Q: The target is the DUF2479 domain-containing protein from Weissella cibaria.

Target sequence: MKYDVISSFSLNGKTEVTLDVAVTDMPTYTAAIDADGNLFKVLRFTFPKTSGIPNASLVLEGIYKGNRIELLN

Starting minibinder: DMTLEELEELLDRVLKKIEREYPEVGKIVREVVEAWLRGEPPPYGPHYPPKASEMTPEDAVEAAFFIIYHILKKHGISLNEVFDEAEAEAQ

Predicted structure:
């Protein structure tokens, strides 16, 4: 499934991305692909569905930059 | 890759930088991060899983930065800019 990336932050070889999708509407994913076809492992999801945060966030292994991402099961 | 010592030093510099420039937000950030690192519910905002005690020390400090990122973003503050300024001040 493809999503728009609202923002991202990288530190120490990892990147957290914030997506234009509600936490409650996002299924679990294990991998991501950027616009250039680079593969990233999904390490974890930042917030549980009960957090009240309007946008889903997840942590990728690697340095992701971009504004659109494809998430895979 | 950064060592735990380097990550902890960076966290201390960043927290102090935020507290200097954004005193009210910096108080919130420190209280939330310190509670999360102790394994306690934060006094403000959402609970951040996983718990710090369930991570390696390095992963826990990295996750603390992601928590800071979310708090600052909610208040319209760029963590990337804070990082750049703190790094410039270090040398």
């Amino acid at each position: 499934m493809k999503y728009d990336v609202i923002s991202s932050f990288s530190l120490n070889g990892k990147t957290e991305v914030t997506l234009d999708v509600a936490v409650t509407d996002m299924p679990t994913y294990t991998a991501a692909i950027d616009a250039d076809g680079n593969l990233f492992k999904v390490l974890r999801f930042t917030f549980p569905k009960t957090s009240g945060i309007p946008n889903a966030s997840l942590v990728l292994e690697g340095i992701y930059k971009g504004n659109r991402i494809e998430l895979l099961n | 890759d950064m060592t735990l010592e380097e990550l902890e030093e960076l966290l201390d510099r960043v927290l102090k930088k935020i507290e200097r420039e954004y005193p009210e937000v910096g108080k919130i950030v420190r209280e939330v991060v310190e509670a999360w690192l102790r394994g306690e519910p934060p006094p403000y905002g959402p609970h951040y899983p996983p718990k710090a005690s369930e991570m390696t020390p390095e992963d826990a400090v990295e996750a603390a930065f992601f928590i800071i990122y979310h708090i600052l973003k909610k208040h319209g503050i760029s963590l990337n800019e804070v990082f750049d300024e703190a790094e410039a001040e270090a040398q």

A: Every structure and binding outcome here is computed rather than measured.

Q: I'm tempted to drop the binder mutation D59E. Would that mean missing a better binder?

A: No, it is predicted to bind about the same, so the start remains the reference. D59, on helix 3, forms a salt bridge with target K14, while the longer glutamate finds no lasting partner. That bridge seems dispensable.

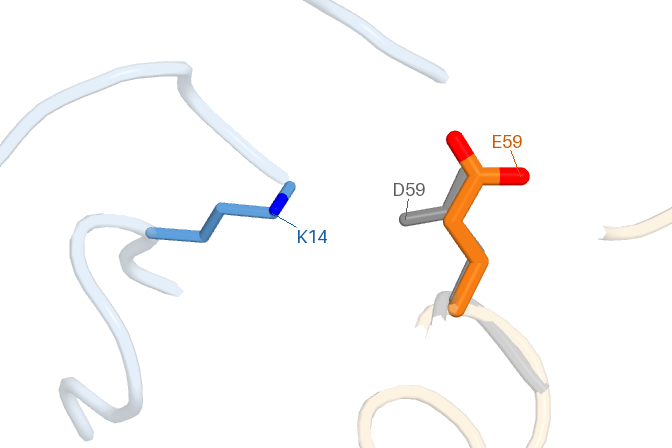
D59E beside target K14, with the old side chain gray, the new one orange and target residues blue. In every panel, a dashed line is a polar contact in that particular model; only those that persist from model to model count as bonds in the text.

Q: Does F83S represent an improvement in binding?

A: No, predicted binding is neither better nor worse. F83, on helix 4, rests against target F9 and L11. The small, polar serine gives up those contacts, suggesting that the ring brings little net benefit.

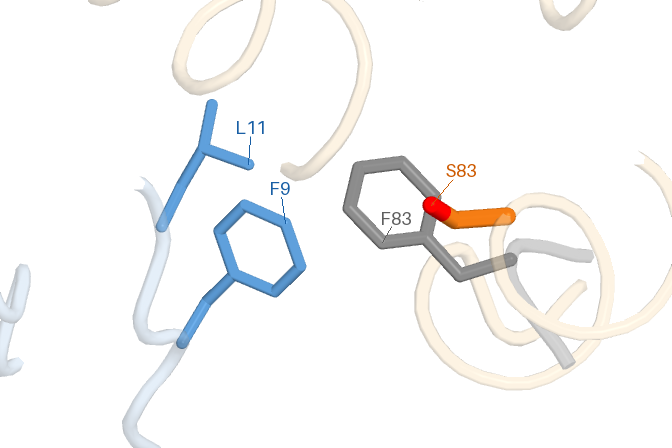
F83S with target F9 and L11.

Q: Is the binder improved by F66R+H70Y?

A: It appears not; predicted binding worsens. On helix 3, F66 lies against target F9, E16 and V59, while H70 hydrogen-bonds to target E16 and touches F47. The design cannot be placed reliably on the target, so its new contacts are unknown.

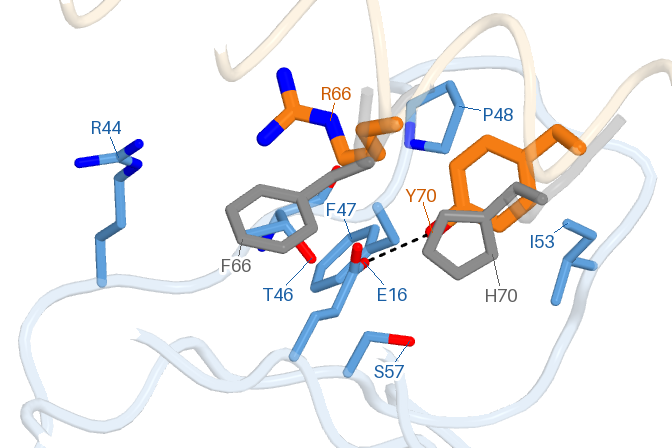
F66R+H70Y among target residues including E16, R44 and F47.

Q: Would dropping F65E+Y69Q mean missing a better binder?

A: No, drop it; modelled binding declines, and the pose is uncertain. In the reference's helix 3, F65 covers target L11, while Y69 touches target F9 and hydrogen-bonds to S7 and the S8 backbone. Polar replacements probably cover this hydrophobic patch poorly, though their effects are not separated.

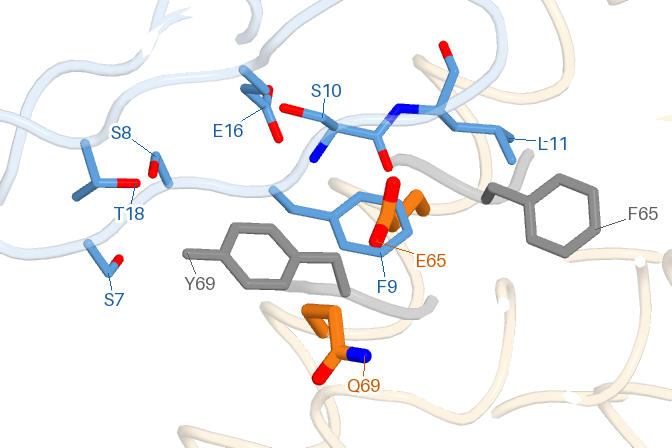
F65E+Y69Q laid onto the reference pose, near target S7, S8, F9 and L11.

Q: Does F66R alone represent an improvement?

A: No, a predicted regression, with no dependable pose. Arginine puts a charge where phenylalanine meets target F9 and V59, which likely prefer a nonpolar partner. The decline does not require H70Y.

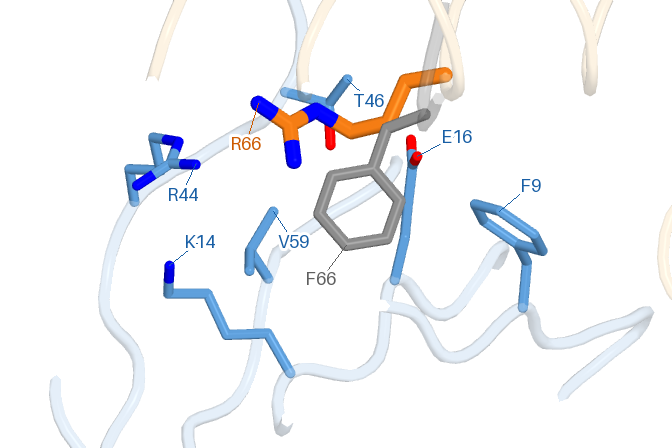
F66R near target F9, K14, E16 and V59.

Q: Is the binder improved by D59E+L79F?

A: It appears not; predicted binding hardly changes. E59 trades the bridge to target K14 for a glancing contact with R44, and on helix 4 either side chain at 79 meets target F9. Binder F65 gains contact with F9 while Y69 loses it, and such exchanges may cancel out.

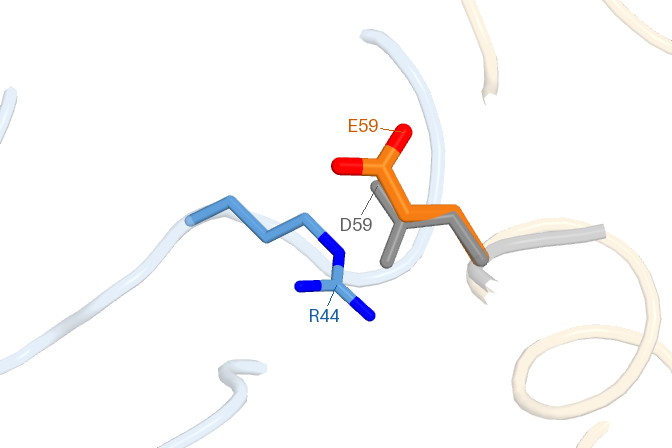
D59E near target R44, with the old binder laid onto the new pose.

Q: If I drop D59P+E62H, do I miss a better binder?

A: No, drop it; predicted binding falls sharply, leaving no reliable pose. Both original acids pair with target K14, and E62 also hydrogen-bonds to target N12. Losing both charges probably hurts, and proline may also disturb helix 3.

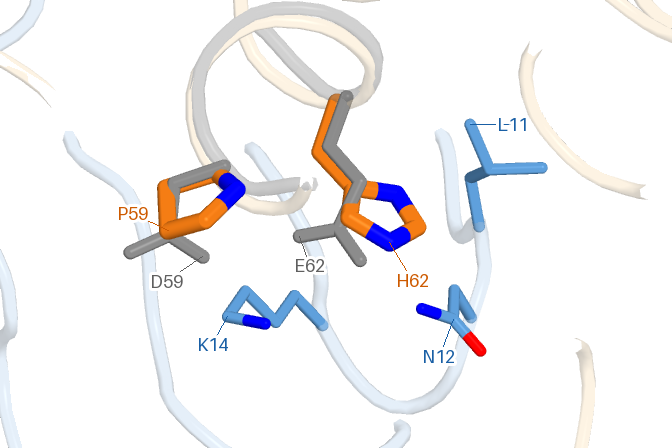
D59P+E62H laid onto the reference pose, with target L11, N12 and K14.

Q: Does M55L+N80R represent an improvement?

A: Yes, a predicted improvement, and this becomes the reference. N80, on helix 4, touches target F9, whereas the longer arginine hydrogen-bonds to the backbone of target S10. Loop residue 55 only grazes target R44 before and after. The clearer change is at 80, but neither mutation is isolated.

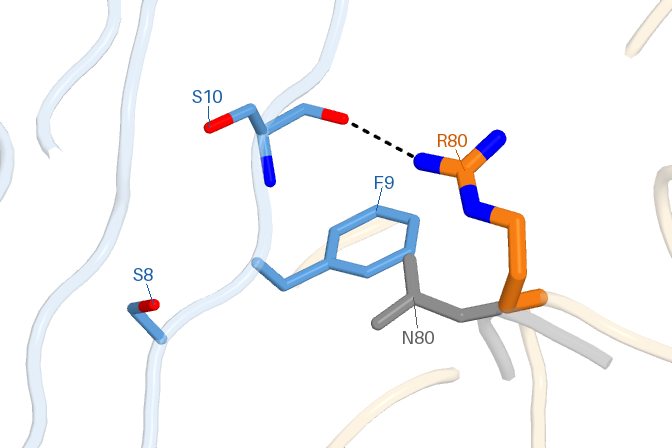
N80R with target S8, F9 and S10.

Q: Is this new reference improved by D1E+R80I?

A: It appears not; computed binding stays level. Either acid at the binder's N-terminus just brushes target N12. Isoleucine exchanges the bond to target S10 for packing against F9, and binder P50 gains contact with target R44. Nonpolar contact may compensate for the lost bond.

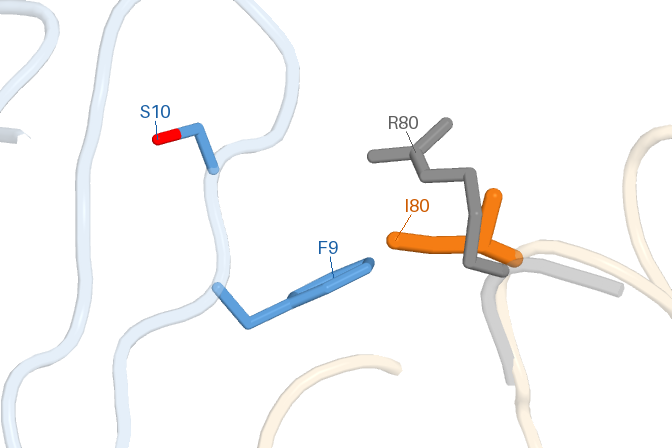
R80I with target F9 and S10.

Q: I'm tempted to drop H47Y+E62D. Would I miss a better binder?

A: No, drop it; predicted binding declines. Loop residue 47 shifts its faint contact from target F47 and S51 to P48. D62 keeps the hydrogen bond to target N12 and the bridge to K14, but no longer packs against either. Binder M2 also loses its packing against N12.

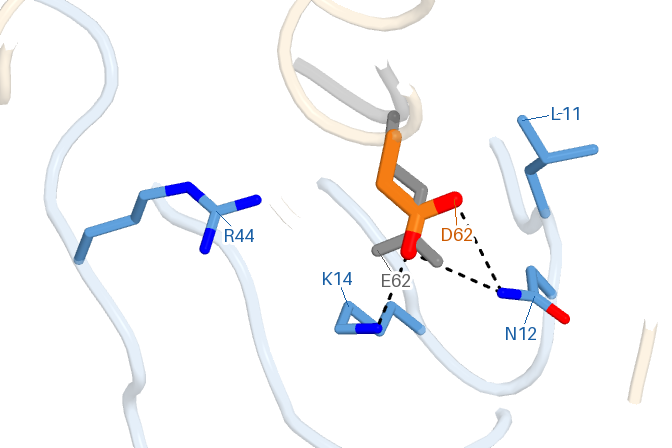
E62D, from H47Y+E62D, with target L11, N12, K14 and R44.

Q: Does E62D alone represent an improvement?

A: No, a regression in the prediction. The polar bonds survive, but residue 62 loses its packing against target K14, as binder M2 does against target N12. Aspartate has the same charge with one less methylene, so glutamate's reach seems to matter.

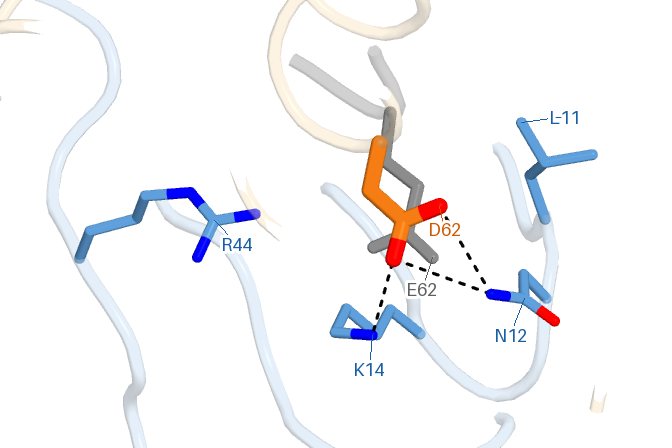
E62D alone, with target L11, N12, K14 and R44.

Q: Is the binder improved by P46Y+D59E?

A: It appears so; predicted binding strengthens, and both mutations join the reference. In the loop, P46 has no stable contact, whereas tyrosine lies against target T50, and binder H47 gains a backbone-to-backbone hydrogen bond with target K49. Residue 59 goes from grazing target K14 and R44 to a salt bridge with R44. D59E is neutral in the starting design, but here either mutation could contribute.

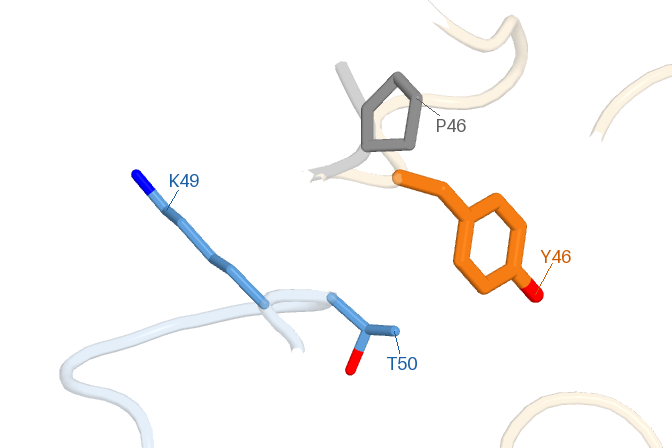
P46Y with target K49 and T50.

Q: Would leaving out L7M+H47Y cost me a better binder?

A: No, leave it out; modelled binding drops steeply. Residue 7, on helix 1, still touches target N12, and Y47 keeps the backbone bond to target K49 while adding packing there. Elsewhere, binder M2 and R80 lose packing against target N12 and F9, respectively. These changes do not readily explain so large a decline.

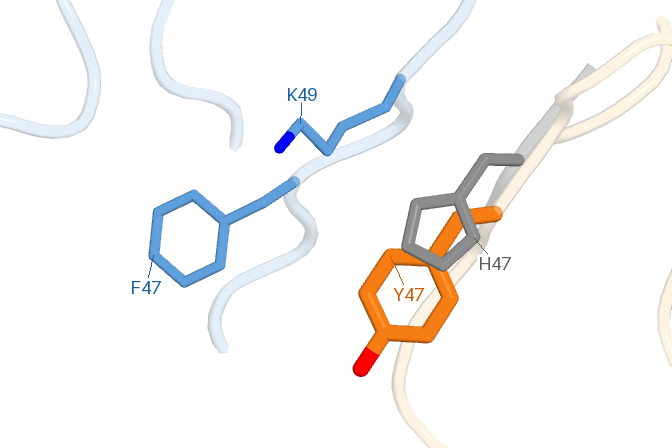
H47Y with target F47 and K49.

Q: Does F66K+K74H represent an improvement?

A: No, a large predicted regression, with no trustworthy pose. K74, on helix 3, only skims target T50, while F66 sits against target F9, E16 and V59. As with F66R, a charge probably suits that site poorly, though K74H may add to the loss.

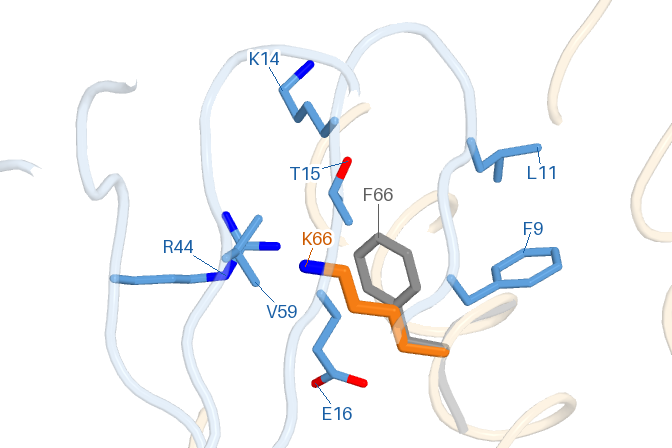
F66K laid onto the reference pose, near target F9, E16 and V59.

Q: Is the binder improved by L55K+E62A?

A: It appears not; predicted binding is far worse, and the placement is uncertain. L55 now rests against target R44, which could repel a lysine. Alanine cannot make E62's polar bonds to target N12 and K14. Either change could be costly.

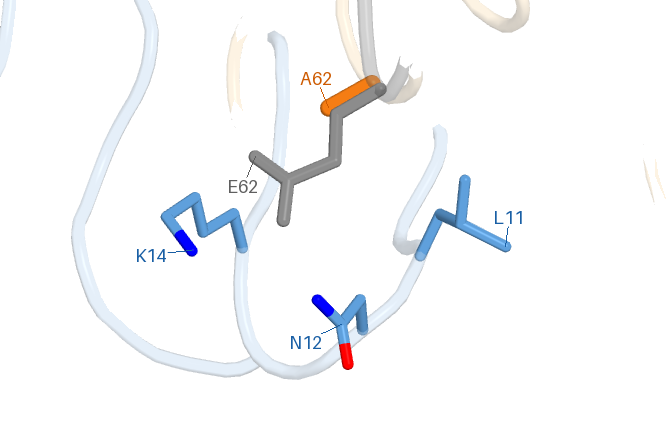
E62A laid onto the reference pose, with target L11, N12 and K14.

Q: I'm tempted to drop H70R. Would that mean missing a better binder?

A: No, drop it; expected binding declines. Arginine still touches target P48, but hydrogen-bonds to target T18 and S57 instead of E16. The compact histidine seems better placed for E16, despite arginine's positive charge.

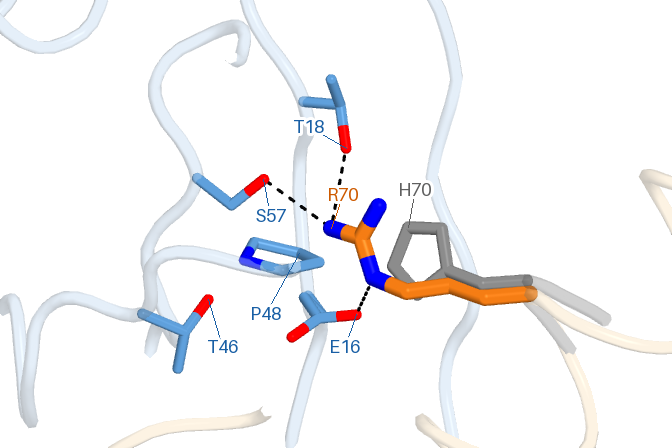
H70R with target E16, T18, P48 and S57.

Q: Does L7V+F83K represent an improvement?

A: No, a predicted regression. Residue 7 moves from target N12 to F9 and L11, while residue 83 leaves those hydrophobic side chains to hydrogen-bond with the target's S8 backbone. The binder shifts, losing H47's bond to target K49 and L55's contact with target R44. Lysine may suit the patch poorly, but its effect is not isolated.

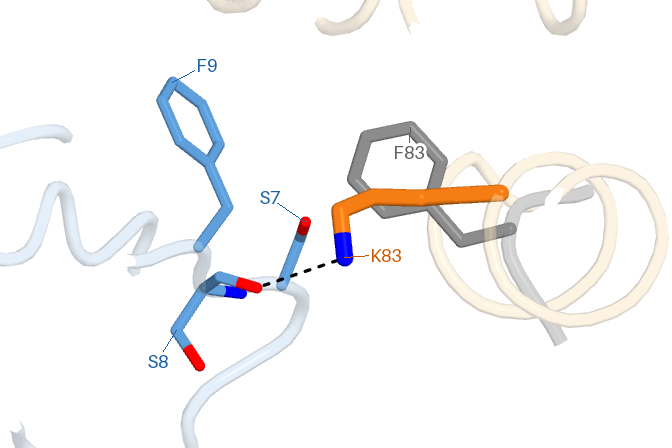
F83K with target S7, S8 and F9, the old binder laid onto the new pose.

Q: Is the binder improved by Y69V+R80V?

A: It appears not; computed binding worsens greatly. Y69 and R80 both touch target F9 and hydrogen-bond to the target backbone, at S8 and S10 respectively. V69 keeps only the F9 contact, and V80 makes no lasting one. The pose shifts, and binder Y46 and H47 lose their hold on target T50 and K49. Valines are probably too short to anchor this strand, and their side chains cannot hydrogen-bond.

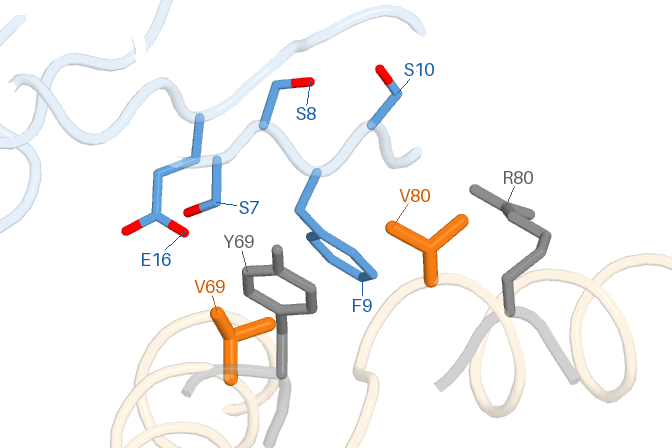
Y69V+R80V with target S7, S8, F9 and S10.

Q: Would dropping F83I mean missing a better binder?

A: Yes, keep it; it is predicted to bind far better and becomes the reference. Isoleucine keeps contact with target F9 but gives up L11, while binder H70 gains packing against target E16. Since serine is neutral here in the starting design, a compact but still hydrophobic side chain may seat the helices better. The contacts alone do not explain the size of the gain.

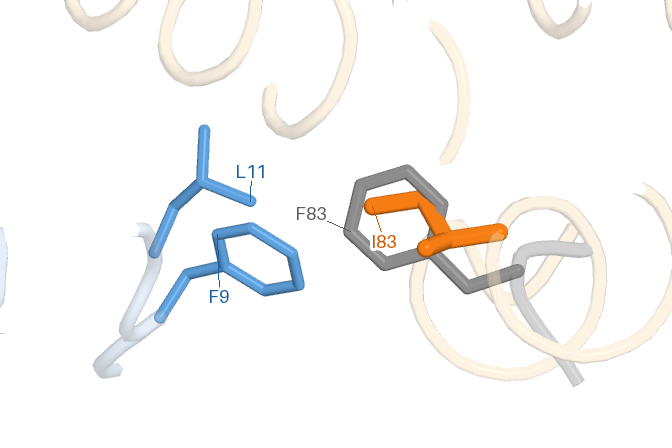
F83I with target F9 and L11.

Q: Which design is best overall?

A: The one carrying P46Y+M55L+D59E+N80R+F83I. Its interface is confidently modelled, and it is predicted to bind far better than the start.

Final sequence: DMTLEELEELLDRVLKKIEREYPEVGKIVREVVEAWLRGEPPPYGYHYPPKASELTPEEAVEAAFFIIYHILKKHGISLREVIDEAEAEAQ

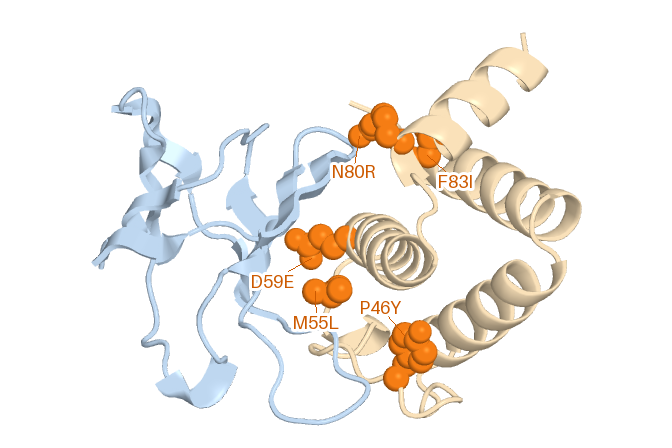
The final complex, with the target pale blue, the binder pale orange and side chains that differ from the start as orange spheres.

Q: What does this target want from a binder?

A: The predictions favor hydrophobic cover for target F9, L11 and V59, supplied by binder F65, F66, Y69, L79 and I83, with isoleucine preferred to phenylalanine at 83. Beside that patch, they favor glutamate at 62 to reach target N12 and K14, and histidine at 70 to bond with target E16. Arginine at 80 reaches the target's S10 backbone, though isoleucine appears tolerated.

In the binder's loop, the favored design places Y46 against target T50, the H47 backbone against target K49, and L55 against target R44, although Y46 and L55 each arrive with another mutation. Position 59 accepts either acid.

The predictions argue against a positive charge at 66, a shorter side chain at 62 and arginine at 70. With less certainty about the cause, they also disfavor the paired mutations that remove the rings at 65 or 69, or introduce tyrosine at 47 or lysine at 55 or 83.